Scientist: The target is an HPr family phosphocarrier protein from Eubacteriales: MIVKPITFPNHQPLNRTLAAQVVQTASRFDARVMIRRHQKVVNAKSMLGLLSLDADEQNEMFLVCDGADEEAASAAVLPFFEA

The starting nanobody, numbered sequentially, is: DVQLVESGGGLVHPGGSLRLSCAASGRTSSISAMGWFRQAPGKDREFVAAILWSVGITYYADSVQGRFTISRDNDKNSVYLQMNSLKPEDTAVYYCAAARELYNVRNEKYYDYWGRGTQVTVSS

This is the structural model for those sequences.
Amino acid sequence: MIVKPITFPNHQPLNRTLAAQVVQTASRFDARVMIRRHQKVVNAKSMLGLLSLDADEQNEMFLVCDGADEEAASAAVLPFFEA
Amino acid sequence: DVQLVESGGGLVHPGGSLRLSCAASGRTSSISAMGWFRQAPGKDREFVAAILWSVGITYYADSVQGRFTISRDNDKNSVYLQMNSLKPEDTAVYYCAAARELYNVRNEKYYDYWGRGTQVTVSS
């Protein structure tokens, strides 16, 4: 399981175009690709999941990849987010 | 510690093609991604394309998607930008850049090393 801290680019929630690119990229991998913030966990392979994330800066946000290709999945999806 | 040298720029007619090269030297083992940015006169520098070093996944600006292709040669520590169907709006100085970390490859702030740039001019 790979866990990386992330923030939204420009401190703004993903717009529809960027969310679609994340979904398309994450969907190339067998690993589960998730974004975790406190008690909320969303599937990065889901448009509805990604668009449900707001700019809540009180809680740290993490990219979580879990599966056989988790390292490749993390490397491919991380480039959409800020540190 | 990492030096980047671009080549292959020049003057070309609209609809033409050019291939840019960027050779990396020095402590290249720390590179995780390489990319191309461009700056037209009087404009901000903008993202063109990027490639992840280990997995080879590519990222493109919308304005060049389908016309430009980024590729790599890990043995030569080099990246290339094949530019097809060139338009006058592609006229710019093209910069090669390298990043140690894989955050937002479209944002120039995550790139640690930069080349001097090579001029591309698309004109009749």

All structures and binding effects here are computational predictions, with no experimental measurements behind them.

Is L102A in the nanobody's CDR3 an upgrade?

Colleague: No, it is predicted to be a large downgrade. The leucine rests against A75 in a target helix, and with alanine there is no reliable docking arrangement. A lone methyl group probably cannot cover that nonpolar spot. The starting design remains our template.

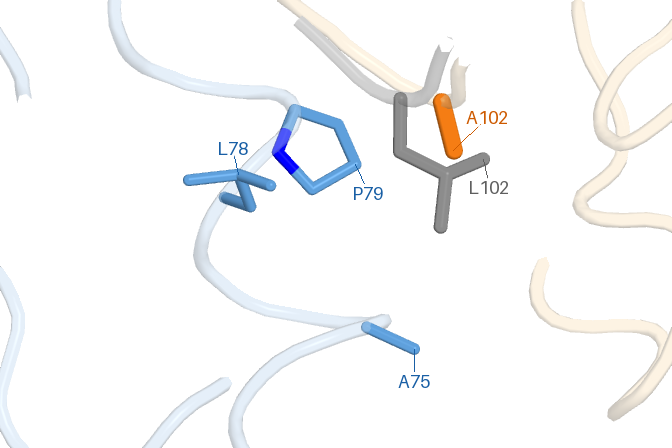
L102A overlaid on the earlier pose near A75, L78 and P79, with the old side chain gray, the new one orange and target residues blue. Each close-up shows one of several predicted models, with close polar atoms joined by dashes; the text follows the consensus of the predictions, so the two can differ.

Scientist: I'm considering R106H, also in CDR3. What happens to binding?

Colleague: Predicted binding increases. Arginine hydrogen-bonds to target Q21, while histidine makes no lasting contact. Elsewhere, binder E101 gains a salt bridge with target K4 and touches L78. Binder L52 moves from target P79 to A76, while binder I57 and L102 lose contact with A76 and A75, respectively. The benefit may come from this resettling, which pairs opposite charges. This variant becomes the template.

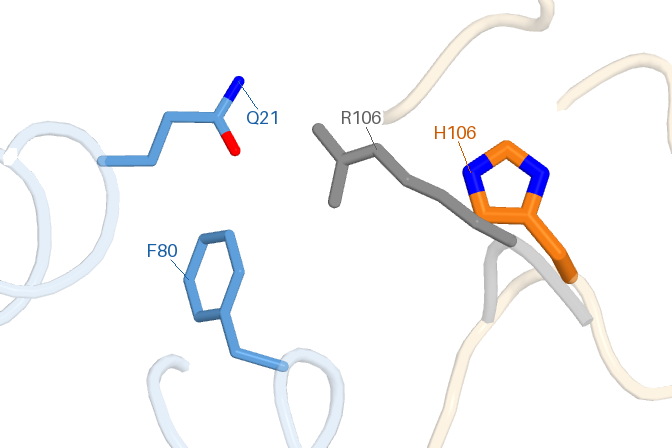
R106H with target Q21 and F80.

Scientist: What does Y103S do to affinity?

Colleague: It reduces predicted affinity sharply. This CDR3 tyrosine hydrogen-bonds to the backbone of target P5 and lies against L78, E82 and A83, linking a strand to the target's C-terminal end. The serine variant has no dependable pose. Serine keeps a hydroxyl but presumably lacks the reach to place it.

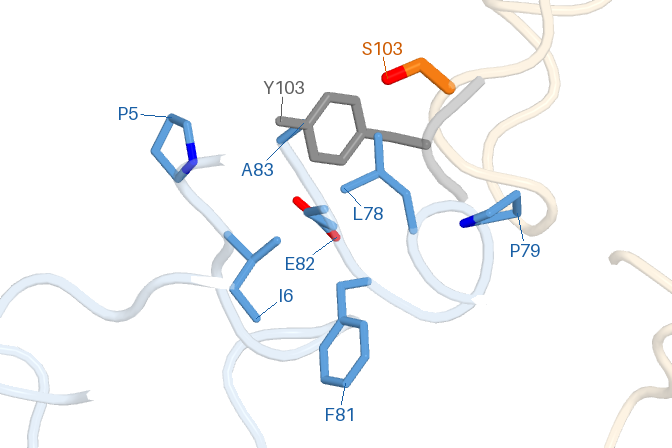
Y103S with target residues including P5, L78, E82 and A83.

Scientist: Does Y103L favour or disfavour binding?

Colleague: It strongly disfavours binding in the predictions, and no convincing complex emerges. Leucine offers nonpolar bulk that might suit target L78, but it has neither tyrosine's flat ring nor a donor for the P5 backbone.

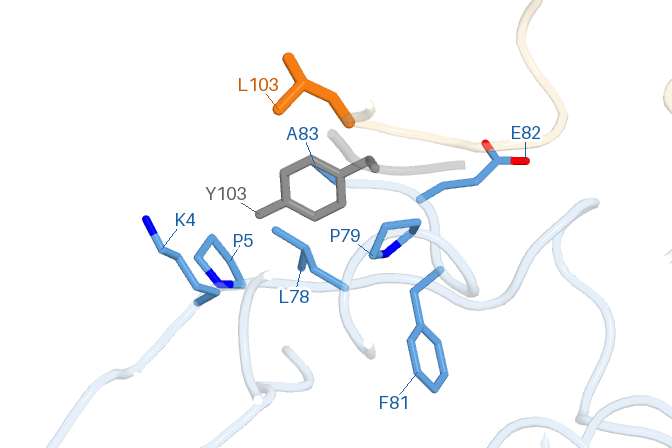
Y103L with target residues including K4, P5, L78 and E82.

Scientist: Is binding worse or better with Y110L, further along CDR3?

Colleague: Much worse, as modelled. The tyrosine lies against target E82 and A83, hydrogen-bonding to E82 and to the backbone of A83. With leucine, the binder's placement becomes uncertain. A purely hydrocarbon side chain cannot make either bond, which likely matters at this polar end of the target.

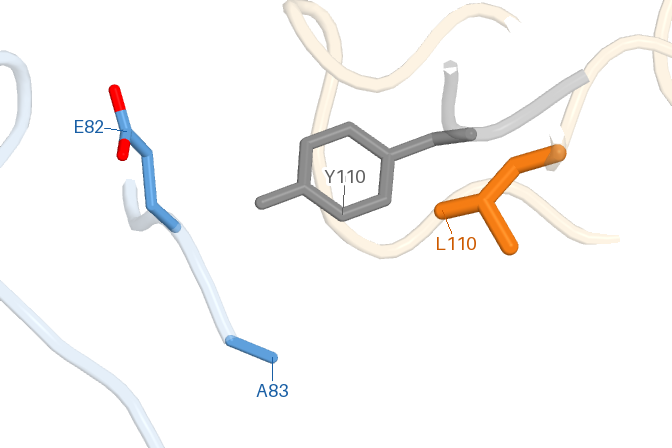
Y110L beside target E82 and A83.

Scientist: Will Y110W let the binder engage the target more strongly?

Colleague: Yes, it is expected to bind more strongly. Tryptophan keeps a hydrogen bond to target E82 and contact with A83, though it gives up tyrosine's packing against E82 and the bond to A83's backbone. Binder N107 also gains a hydrogen bond to E82. The indole's NH donor and broad face plausibly suit a carboxylate next to a small nonpolar residue. The template now carries R106H and Y110W.

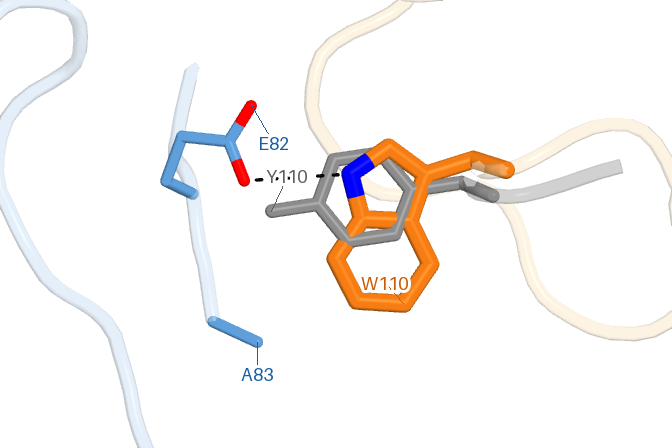
Y110W beside target E82 and A83.

Scientist: Would Y103R be an upgrade?

Colleague: No, a steep downgrade in the predictions. Arginine is long and can donate hydrogen bonds, so it might seem suited to the target's P5 backbone or acidic E82, yet the variant finds no credible pose. A flexible, charged chain is probably a poor substitute for a rigid ring against L78.

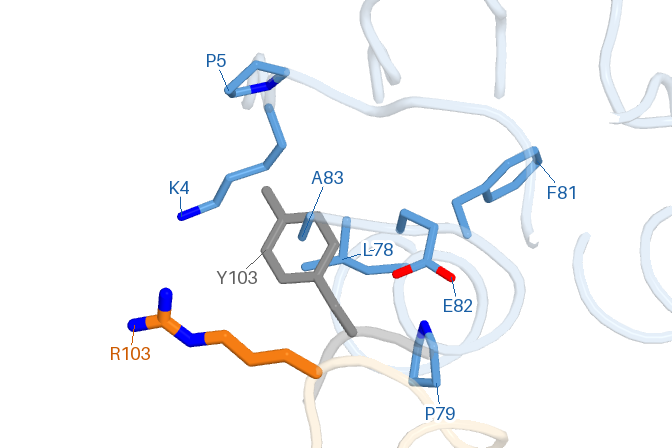
Y103R with target residues including K4, P5, L78 and E82.

Scientist: Suppose I introduce Y59T in CDR2. What happens to binding?

Colleague: Computed binding decreases greatly. The tyrosine covers P79 and F80 on the target helix and hydrogen-bonds to the backbone of A76. With threonine, the complex cannot be placed with any certainty. Its hydroxyl sits close to the main chain, and it is likely too short to do both jobs.

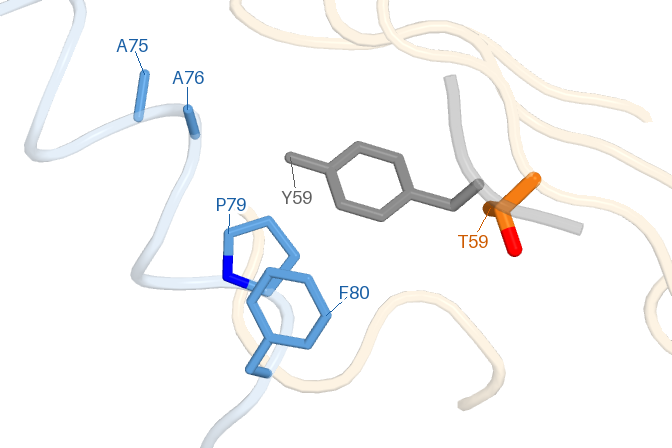
Y59T facing target A75, A76, P79 and F80.

Scientist: What does L102I do to affinity for the target?

Colleague: It lowers predicted affinity considerably. In the current template, the leucine sits against target P79, whereas isoleucine only grazes L78 and P79. The two side chains are the same size, but isoleucine branches nearer the backbone, which suggests that shape matters here.

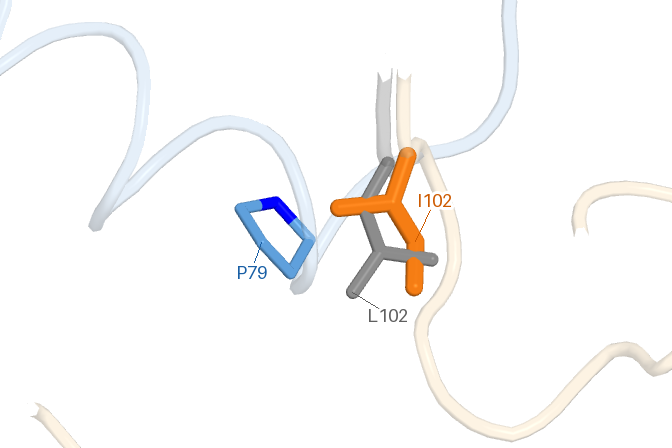
L102I next to target P79.

Scientist: Does V105L in CDR3 favour or disfavour binding?

Colleague: The predictions disfavour it heavily. The valine makes a main-chain hydrogen bond with the backbone of target P79, and the leucine variant has no trustworthy pose. Leucine could form the same bond, so the contacts don't explain the loss. Its extra bulk or different branching may disturb the loop.

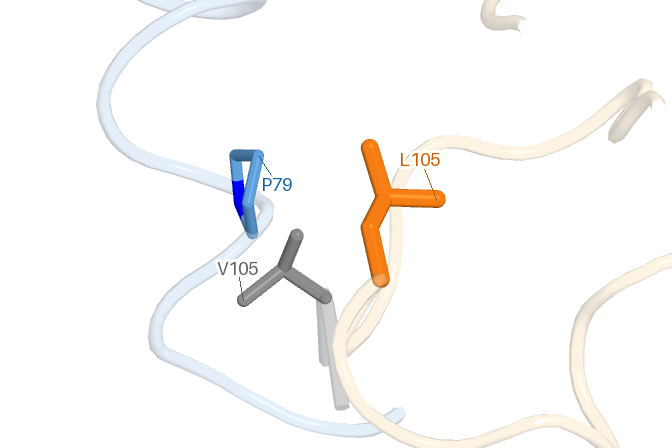
V105L next to target P79.

Scientist: Is binding worse or better with L102M?

Colleague: Far worse, by prediction. Methionine touches target P79 just as leucine does, so the contacts give no clear reason. Its more flexible, unbranched chain may fit less snugly or cost more to hold in place.

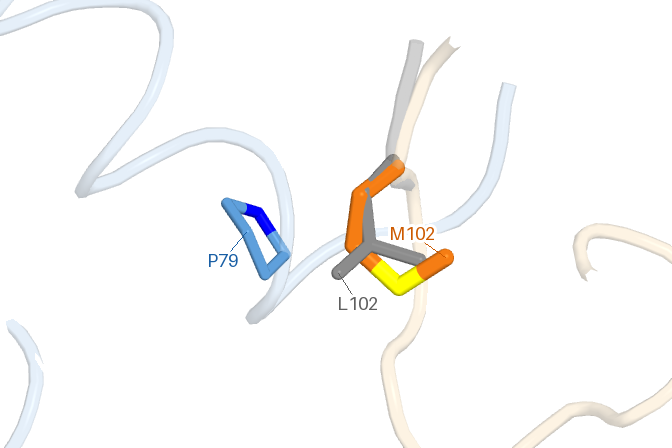
L102M next to target P79.

Scientist: Now that the template has W110, will Y103L let it engage more strongly?

Colleague: No, it is expected to engage much less strongly, and again no settled pose appears. The tryptophan apparently cannot make up for losing tyrosine's bond to the target's P5 backbone and its ring contacts with L78, E82 and A83.

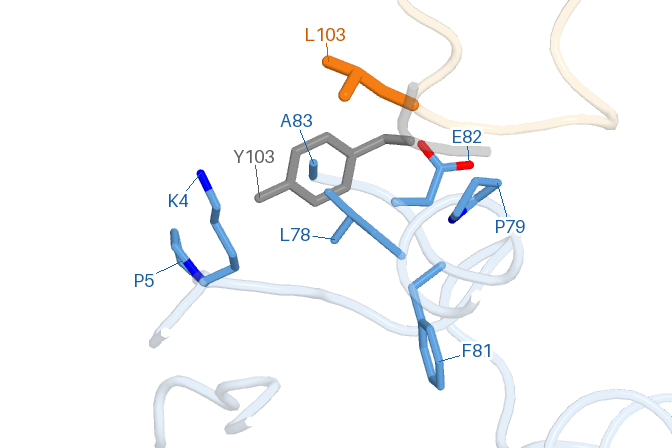
Y103L in the W110 template, with target residues including P5, L78, E82 and A83.

Scientist: Is Y103F an upgrade?

Colleague: No, it is a major predicted downgrade. Phenylalanine keeps the contacts with target L78, E82 and A83 and adds F81. Binder N104 gains a backbone hydrogen bond with target P79, while binder V105 and W110 add packing against P79 and E82, respectively. But the bond to P5's backbone disappears. Since only the hydroxyl is removed, that bond seems to outweigh all the added contact.

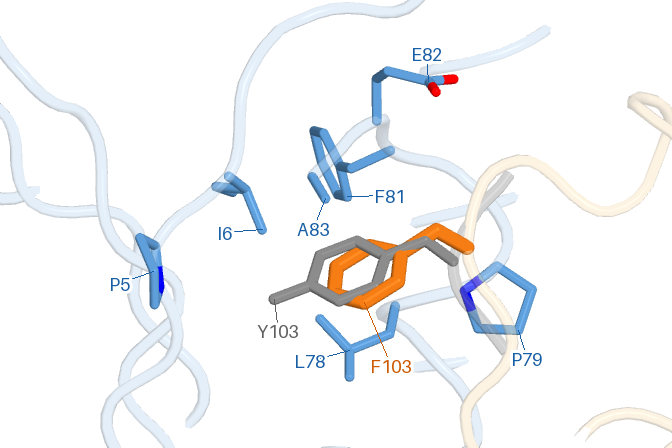
Y103F with target residues including P5, L78, F81, E82 and A83.

Scientist: If I introduce L102H, what happens to binding?

Colleague: Modelled binding drops a long way. The binder adopts a different pose, with histidine hydrogen-bonding to the backbone of target D30 and leaning on R32, in place of leucine's contact with P79. A polar ring probably suits the original nonpolar spot poorly, and the new contacts don't compensate.

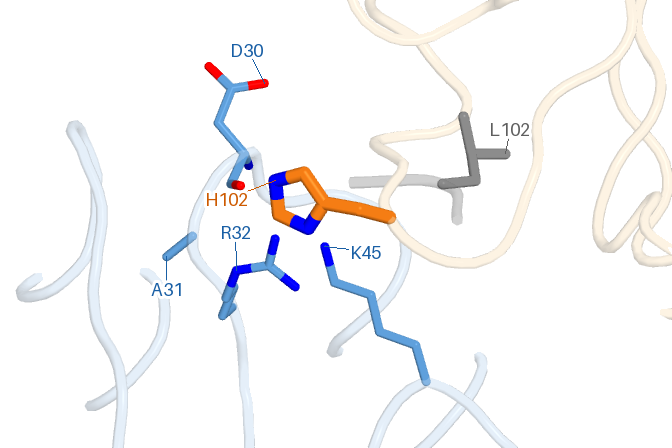
L102H near target D30, A31, R32 and K45, with the old binder overlaid on the new pose.

Scientist: What does W110F do to affinity?

Colleague: It reduces computed affinity substantially. Phenylalanine cannot hydrogen-bond to target E82 as tryptophan does, and it only brushes A83. Binder N107 also loses its bond to E82, although binder N104 gains a backbone bond with P79. Alongside the tyrosine and leucine results, this suggests the position needs a ring that carries a donor.

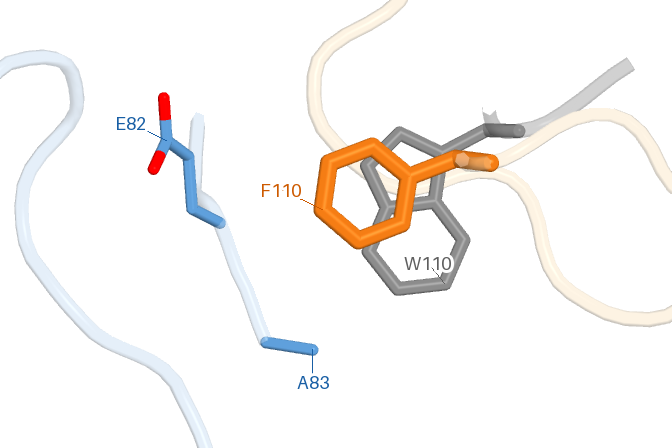
W110F beside target E82 and A83.

Scientist: Does Y59V favour or disfavour binding?

Colleague: It is predicted to disfavour binding strongly. Valine still touches target F80 but loses P79 and the bond to A76's backbone. Its CDR2 neighbours rearrange: L52 picks up target P79, V55 picks up F29, and I57 trades F29 for T25. Binder N107 loses its bond to E82 as well. As with threonine, a short branched side chain seems unable to replace tyrosine's reach.

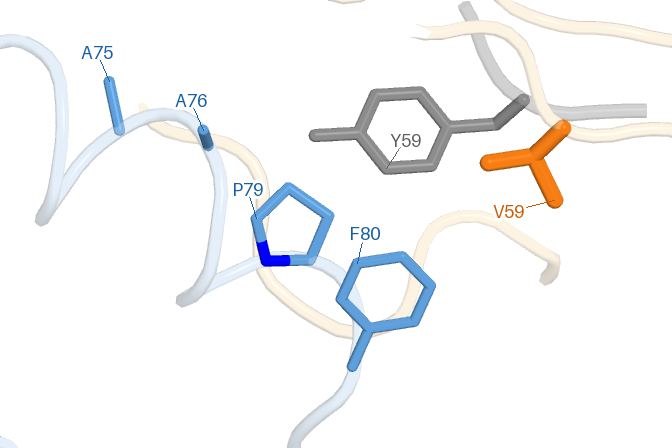
Y59V facing target A75, A76, P79 and F80.

Scientist: Which design comes out best overall?

Colleague: The template carrying R106H and Y110W, which is predicted to bind far better than the start and has a confidently modelled interface: DVQLVESGGGLVHPGGSLRLSCAASGRTSSISAMGWFRQAPGKDREFVAAILWSVGITYYADSVQGRFTISRDNDKNSVYLQMNSLKPEDTAVYYCAAARELYNVHNEKWYDYWGRGTQVTVSS

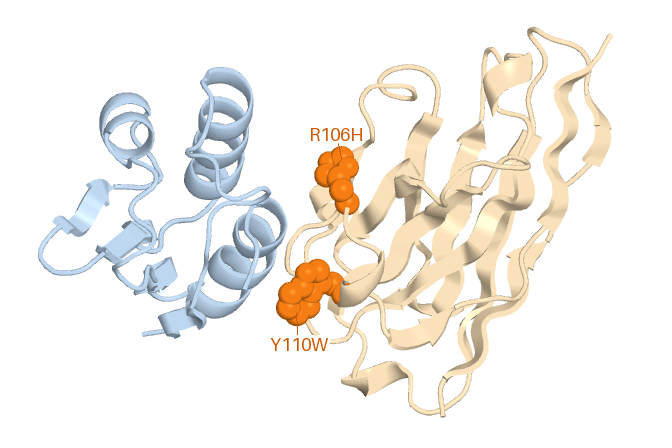
The whole final complex, with the target pale blue, the binder pale orange and the side chains of R106H and Y110W as orange spheres.

Scientist: So what does this target want from a binder?

Colleague: The predictions favour a binder that covers the helix around target P79 and hydrogen-bonds to the tail that follows it. Three aromatic side chains seem to carry the interface, each combining a ring with a donor. Binder Y59 covers P79 and F80 while bonding to A76's backbone, and Y103 lies against L78 while bonding to P5's backbone. At binder position 110, tryptophan is preferred over tyrosine for meeting E82 and A83.

Around them, the predictions favour leucine at binder position 102 and valine at 105, both beside target P79, and histidine over arginine at 106, even without a steady contact. The best design also pairs binder E101 with target K4 and binder N104 and N107 with E82, while L52 and I57 rest on the target's helices, though none of these is varied directly.

They argue against shortening the aromatic side chains, removing their donors, or putting arginine at 103. Similar chemistry is no guarantee either, as isoleucine or methionine at 102 and leucine at 105 all bring large predicted losses.